The starting design is a 125-residue nanobody against a PH domain-containing protein from Pseudomonadota, of which the sequence here may be a single domain.

Target: MSKLRLLQASAAADKAWMIEVRKLFGERDAGMARFHGRATGEPGTHLRELYDCYVKAQDAYDAR

Starting design: QVQLQESGGGLVQAGGSLRLSCAASGRTDSIAVMGWFRKAPGKEREFVAAIDTRYGIIYYADSVKGRFAFSRDNAKNTVYLQMNSLKPEDTAVYYCVAIRRSGRPIYDEESYPYWGQGTQVTVSS

Predicted complex (target, then binder):
Amino acid sequence: MSKLRLLQASAAADKAWMIEVRKLFGERDAGMARFHGRATGEPGTHLRELYDCYVKAQDAYDAR
Amino acid sequence: QVQLQESGGGLVQAGGSLRLSCAASGRTDSIAVMGWFRKAPGKEREFVAAIDTRYGIIYYADSVKGRFAFSRDNAKNTVYLQMNSLKPEDTAVYYCVAIRRSGRPIYDEESYPYWGQGTQVTVSS
């Protein structure tokens, strides 16, 4: 997969994760929740699935 | 990997100002958070400020809020810390820090795998 496609996938995963964080923590608190380490989710939750997808996409981009 | 180089430290009178710079090199396009820690003599390393590079969200330690301003030049992979109204208690070695992934607590020094060598800031009374 090209570096551009990996970058686009990473950005999409970050966006999907941030959307869920905003739903759960509210618009004003979402960024701070991520910053304070509170937005990675409990095992088995949708939030954790989105966080794990972000990590995987970021790692794939970093390895390219 | 990521290499970080601080500059702009020095000696300044209380009430004065300094501007620190941190230039990132290496794999910089994947950096999610950049920030600053400081180490004063006889004290633990202390979080100062950080920015989320994607969303531009900035967080300051309470001790510097209102006096320090964090900014970033995206095109240059460089962050700045404008330090105003400096006090003797701001005397420390200031370290630039970075992490490739968002989601870890920014105030915890163990969240950051990348550290610069540090730049000394000395504030005289």

All structures and outcomes here are computed predictions, and no binding has been measured. Residues are numbered sequentially along each chain, not by an antibody scheme.

The nanobody sets all three CDRs against a mostly helical surface. In CDR1, Arg27, Asp29 and Ser30 form hydrogen bonds around target Tyr61 and Asp62. In CDR2, Arg54 and Tyr55 engage target Asp14, while Asp52, Ile57 and Tyr59 gather around target Phe35. CDR3 stretches from salt bridges with target Asp59 and Asp62, past target Trp17, to target Phe35 and His36.

## Variant 1: positions 51, 102 and 103

I51L/S102T/G103S ranks far lower than the starting design. Originally, binder Ser102 rests on target Trp17 and hydrogen-bonds to target Arg34 and Tyr54, while binder Ile51 and Gly103 only graze the surface. The variant cannot be placed reliably. Added bulk in CDR3 may be responsible, but no replacement is isolated.

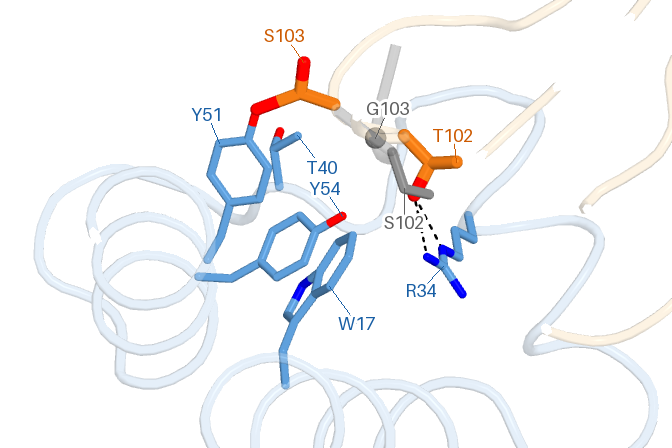
S102T/G103S near target Trp17, Arg34 and Tyr54, with old side chains gray, new ones orange and target residues blue. These views use one predicted model apiece and draw its polar contacts as dashes; the text goes by what most predictions agree on, which may be fewer bonds.

## Variant 2: position 106

I106V improves predicted binding and becomes the current lead. Like isoleucine, valine lies against target Phe35 and shares a backbone hydrogen bond with it. Binder Asp52 also gains a salt bridge to target Arg34, so the smaller hydrophobic side chain may let the neighboring loops settle differently.

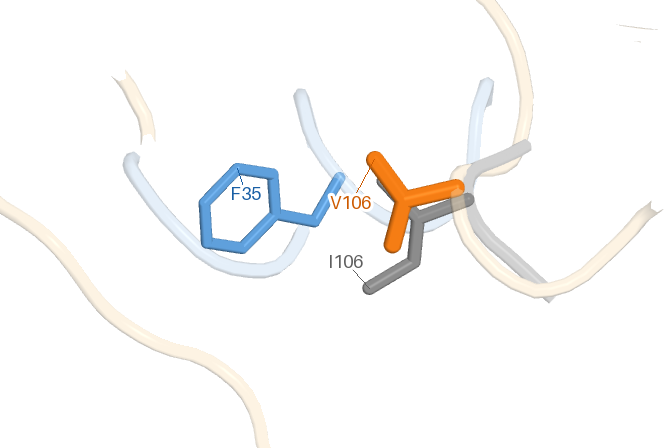
I106V beside target Phe35.

## Variant 3: positions 104 and 108

R104E/D108L outperforms the current lead in silico, and both replacements are kept. Binder position 104 skims target Arg34, Phe35 and Gly37 before and after, and position 108 has no stable contact either way. Removing a positive charge near target Arg34 could help, but the contacts do not explain the gain.

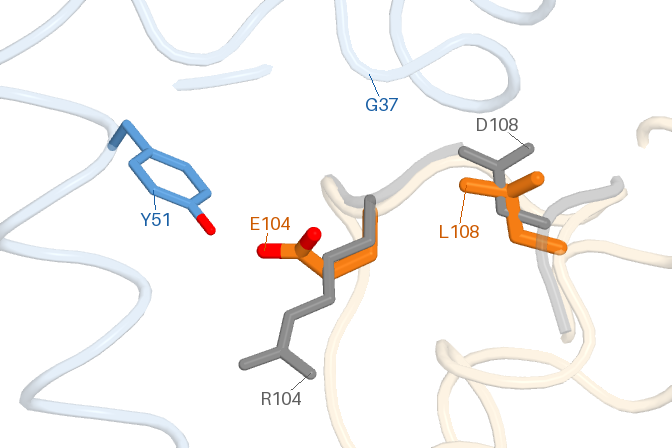
R104E/D108L with target Gly37 and Tyr51.

## Variant 4: position 54

With R54Y, predicted affinity decreases sharply. Binder Arg54 lies along target Ala11 and forms a salt bridge with target Asp14. Tyrosine cannot supply that charge, and its rigid ring may fit poorly, which could explain why no dependable complex emerges.

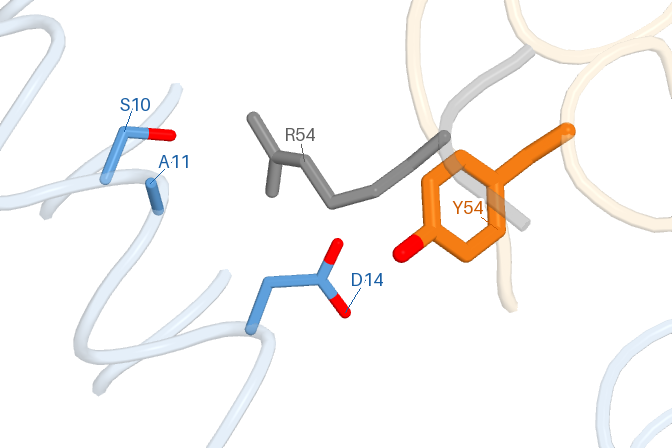
R54Y beside target Ser10, Ala11 and Asp14.

## Variant 5: position 103

G103H ranks far below the current lead. Binder Gly103 sits just within reach of target Trp17, Arg34, Gly37, Thr40 and Tyr51, and with histidine the binding mode becomes uncertain. The site probably has little room for a side chain, or needs a backbone shape that glycine adopts most easily.

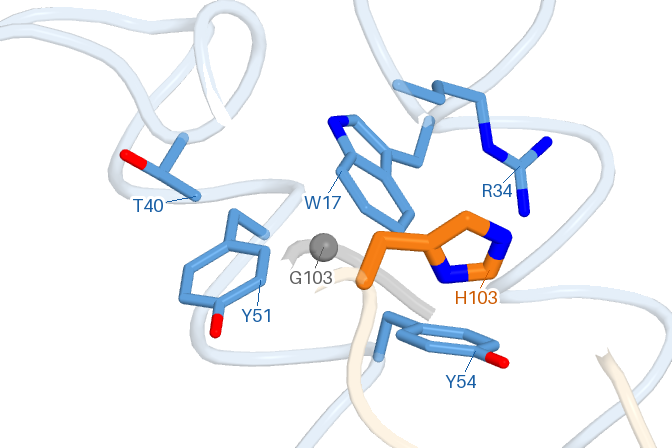
G103H among target Trp17, Arg34, Thr40 and Tyr51.

## Variant 6: position 106

V106S greatly reduces predicted binding. Serine could in principle keep valine's backbone bond to target Phe35, yet the model finds no convincing placement. This suggests that nonpolar contact with the ring matters too.

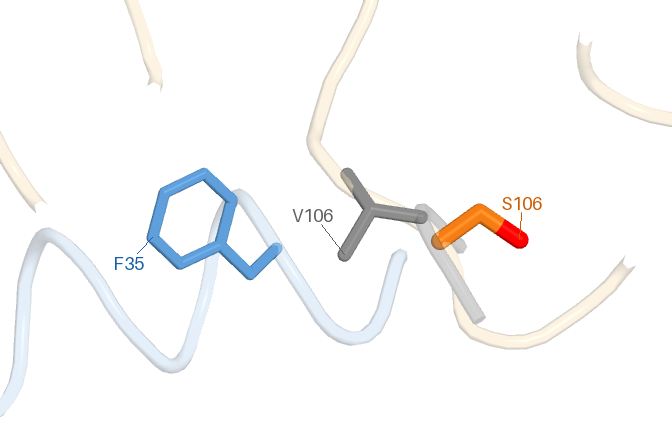
V106S overlaid on the earlier design's pose, beside target Phe35.

## Variant 7: positions 30, 52 and 102

S30W/D52S/S102D underperforms in silico. Binder Trp30 reaches target Leu7, Ser10 and Ala11 but gives up serine's hydrogen bonds to target Gln58 and Asp62. The salt bridge to target Arg34 moves from binder position 52 to 102, and binder Asp29 loses its bridge to target Lys3. The new packing apparently fails to repay the polar losses.

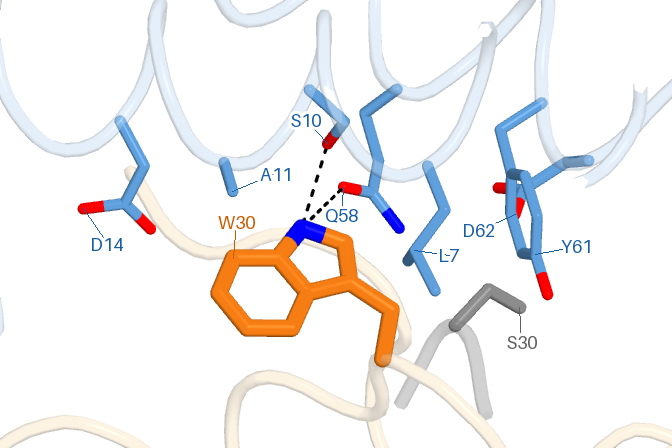
S30W with target Leu7, Ser10, Ala11, Tyr61 and Asp62.

## Variant 8: positions 59 and 105

Predicted affinity decreases steeply for Y59R/P105I. Binder Arg59 keeps tyrosine's contacts with target Met32 and Phe35 but not His36, and binder Ile105 only brushes target His36 and Gly37, where proline sits snugly. Both replacements loosen the same patch, so either could be responsible.

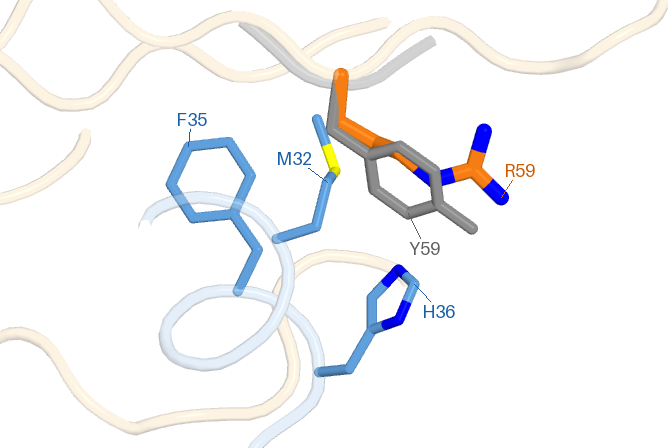
Y59R beside target Met32, Phe35 and His36.

## Variant 9: position 111

S111N ranks higher and is carried forward. Neither residue makes a lasting contact with the target, and elsewhere binder Arg27 stops resting against target Arg64. The contacts leave this gain unexplained.

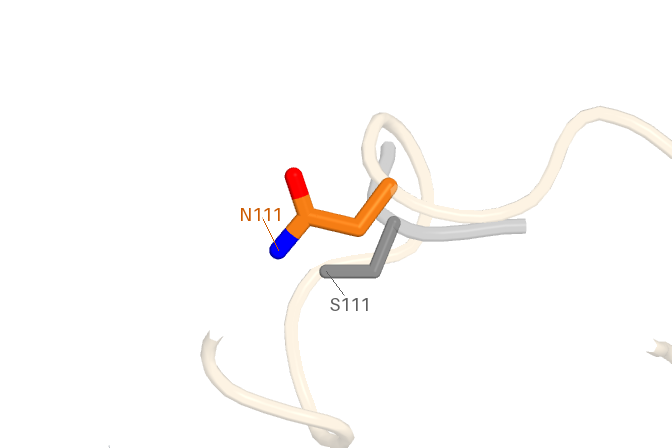
S111N, with no target residue near enough to draw.

## Variant 10: positions 55, 59 and 104

Y55D/Y59I/E104M reduces predicted binding. Binder Asp55 gains a salt bridge to target Arg34 but loses tyrosine's hydrogen bond to target Asp14 and its cover of target Met18. Binder Ile59 falls short of target His36, while binder Met104 stays peripheral. Losing the two aromatic rings is a plausible cause, although CDR1 also sheds polar contacts.

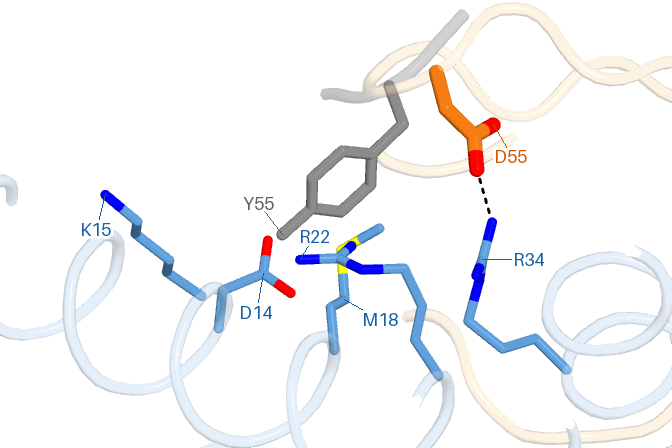
Y55D with target Asp14, Met18 and Arg34.

## Variant 11: positions 55 and 103

Y55M/G103Q underperforms by a wide margin in silico. Binder Met55 still touches target Met18 but lacks the hydroxyl that bonds to target Asp14. Binder Gln103 has no consistent partner in the niche that glycine occupies. Contacts shift in all three CDRs, suggesting a disturbed overall fit.

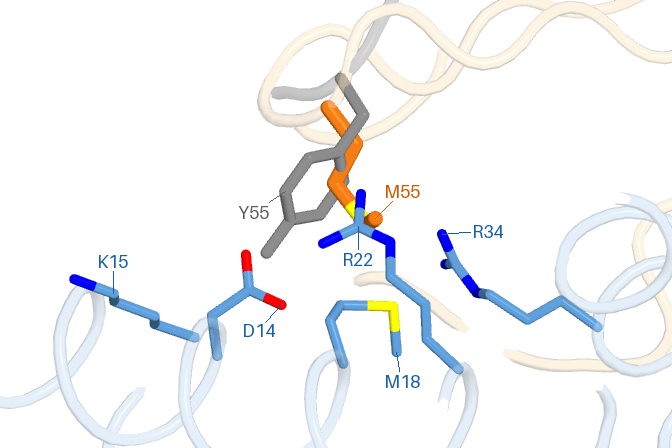
Y55M with target Asp14, Met18 and Arg22.

## Variant 12: position 54

R54N ranks lower than the current lead. Asparagine hydrogen-bonds to target Asp14, but the salt bridge and the contact with target Ala11 are gone. The penalty is milder than with tyrosine, consistent with a neutral polar group only partly replacing a long, charged one.

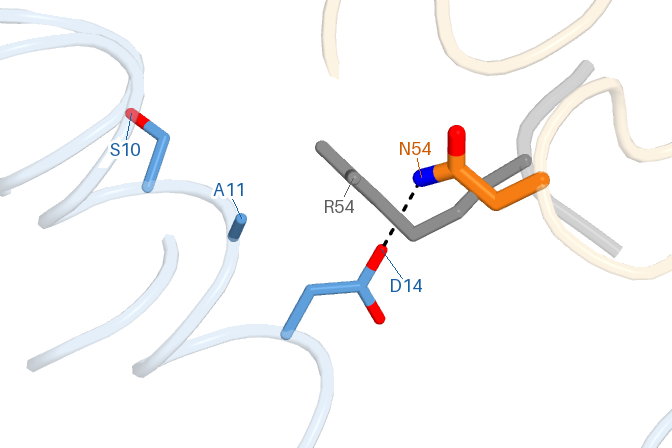
R54N beside target Ser10, Ala11 and Asp14.

## Variant 13: positions 55, 57 and 103

For Y55M/I57W/G103E, predicted binding is much reduced. Binder Trp57 spreads over target Met18, Ala30, Gly31 and Arg34, and binder Glu103 hydrogen-bonds to target Tyr51. However, binder positions 52 and 57 both leave target Phe35, and binder Met55 again lacks the bond to target Asp14. The new contacts seem poor substitutes for the old.

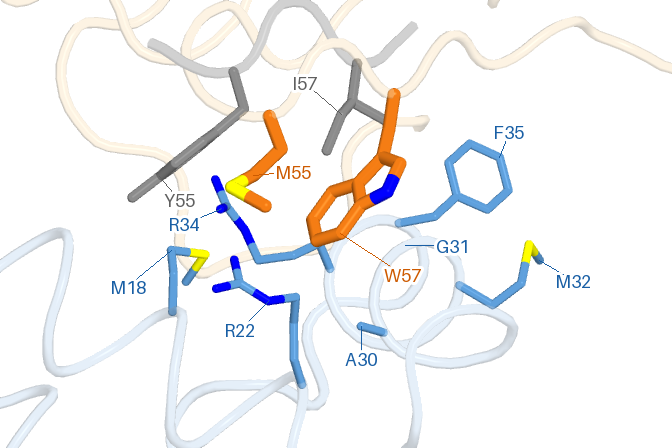
Y55M/I57W with target Met18, Arg22, Gly31, Arg34 and Phe35.

## Variant 14: positions 30, 50 and 105

S30A/A50L/P105F ranks far lower. Alanine removes the hydroxyl that binder Ser30 offers target Asp62, while the other replacements add bulk near target Phe35, His36 and Gly37. Crowding is possible, but the modelled complex is too uncertain to show it.

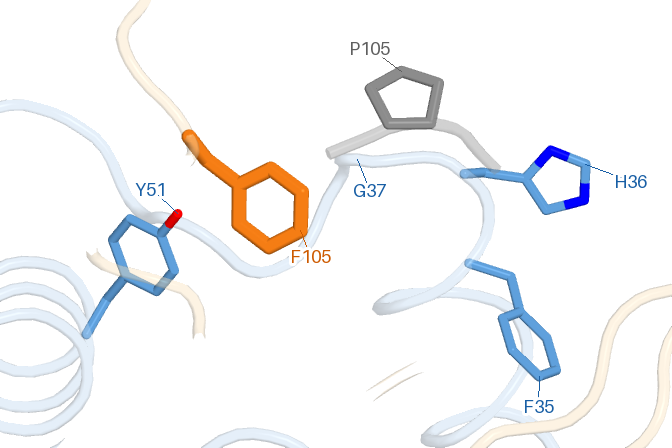
P105F overlaid on the earlier design's pose, near target Phe35, His36 and Gly37.

## Variant 15: position 57

I57D leaves predicted binding essentially unchanged, and the current lead stands. Aspartate meets target Gly31 and Phe35 as isoleucine does, so this position does not appear to need a hydrophobic side chain.

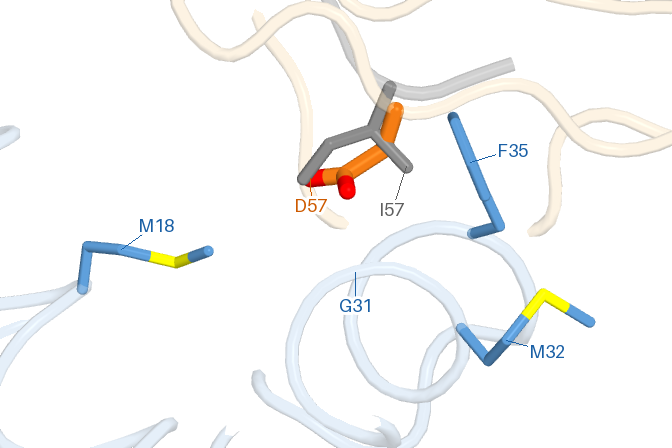
I57D beside target Gly31 and Phe35.

## Variant 16: positions 51, 57 and 102

Predicted affinity increases with I51L/I57D/S102A, and all three replacements enter the current lead. Binder Leu51 and Asp57 keep their predecessors' contacts. Binder Ala102 loses the hydrogen bond to target Arg34 but stays against target Trp17 and Tyr54, keeping its backbone bond to the latter. The serine hydroxyl thus looks dispensable, though the contacts do not reveal the source of the gain. Tolerance of Leu51 here also points toward CDR3 as the problem in variant 1.

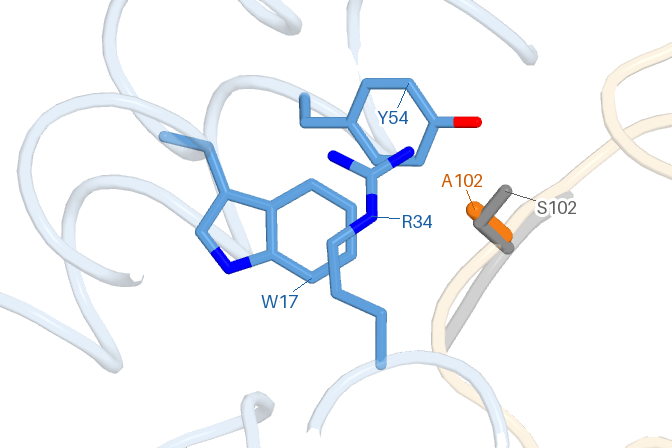
S102A with target Trp17, Arg34 and Tyr54.

## Variant 17: positions 30 and 103

S30W/G103H underperforms the current lead heavily in silico. Binder Trp30 touches target Gln58 but loses serine's hydrogen bonds. Binder His103 leans on target Tyr51 while its neighbor Ala102 leaves target Trp17, as if the loop were displaced. G103H is already costly alone, so it may account for much of the drop.

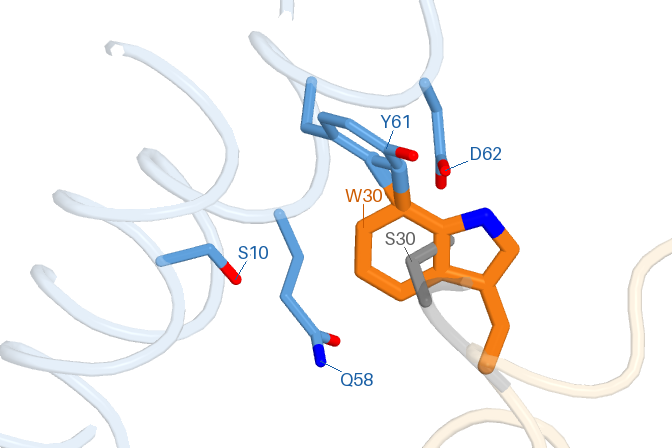
S30W with target Gln58, Tyr61 and Asp62.

## What this target wants

The best design is variant 16, which carries I51L/I57D/S102A/R104E/I106V/D108L/S111N. It ranks far higher than the starting design, and its interface is predicted with confidence.

Final design: QVQLQESGGGLVQAGGSLRLSCAASGRTDSIAVMGWFRKAPGKEREFVAALDTRYGDIYYADSVKGRFAFSRDNAKNTVYLQMNSLKPEDTAVYYCVAIRRAGEPVYLEENYPYWGQGTQVTVSS

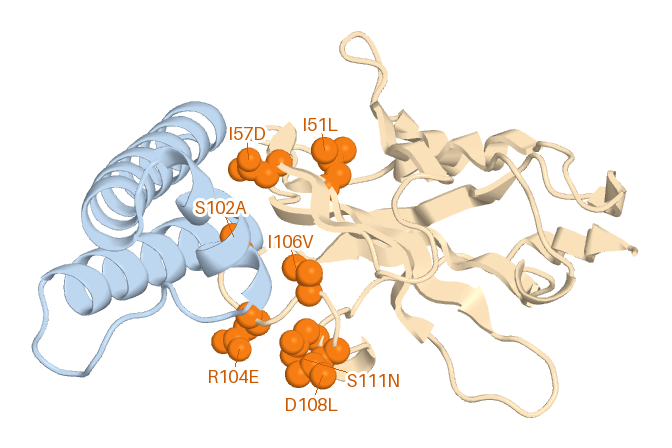
The final complex, with the target pale blue, the binder pale orange and side chains that differ from the start as orange spheres.

The predictions favor close packing around target Phe35 and His36, supplied by binder Tyr59, Pro105, Tyr107 and a compact hydrophobic residue at 106. They also favor complementary charges, with binder Arg54, Arg100 and Arg101 facing target Asp14, Asp62 and Asp59 respectively, and binder Asp52 facing target Arg34. Of these charged residues, only Arg54 is tested alone. Binder Tyr55 and Ser30 add hydrogen bonds that look worth keeping, though that evidence comes from combined replacements.

In CDR3, the preferred arrangement is a small residue at 102 followed by Gly103; every variant that replaces this glycine ranks far lower. Binder position 57 accepts aspartate, and positions 104, 108 and 111 allow changes despite little or no direct contact. The predictions argue against a side chain at 103, a neutral residue at 54, serine at 106, and bulky replacements that gain new contacts at the expense of established ones.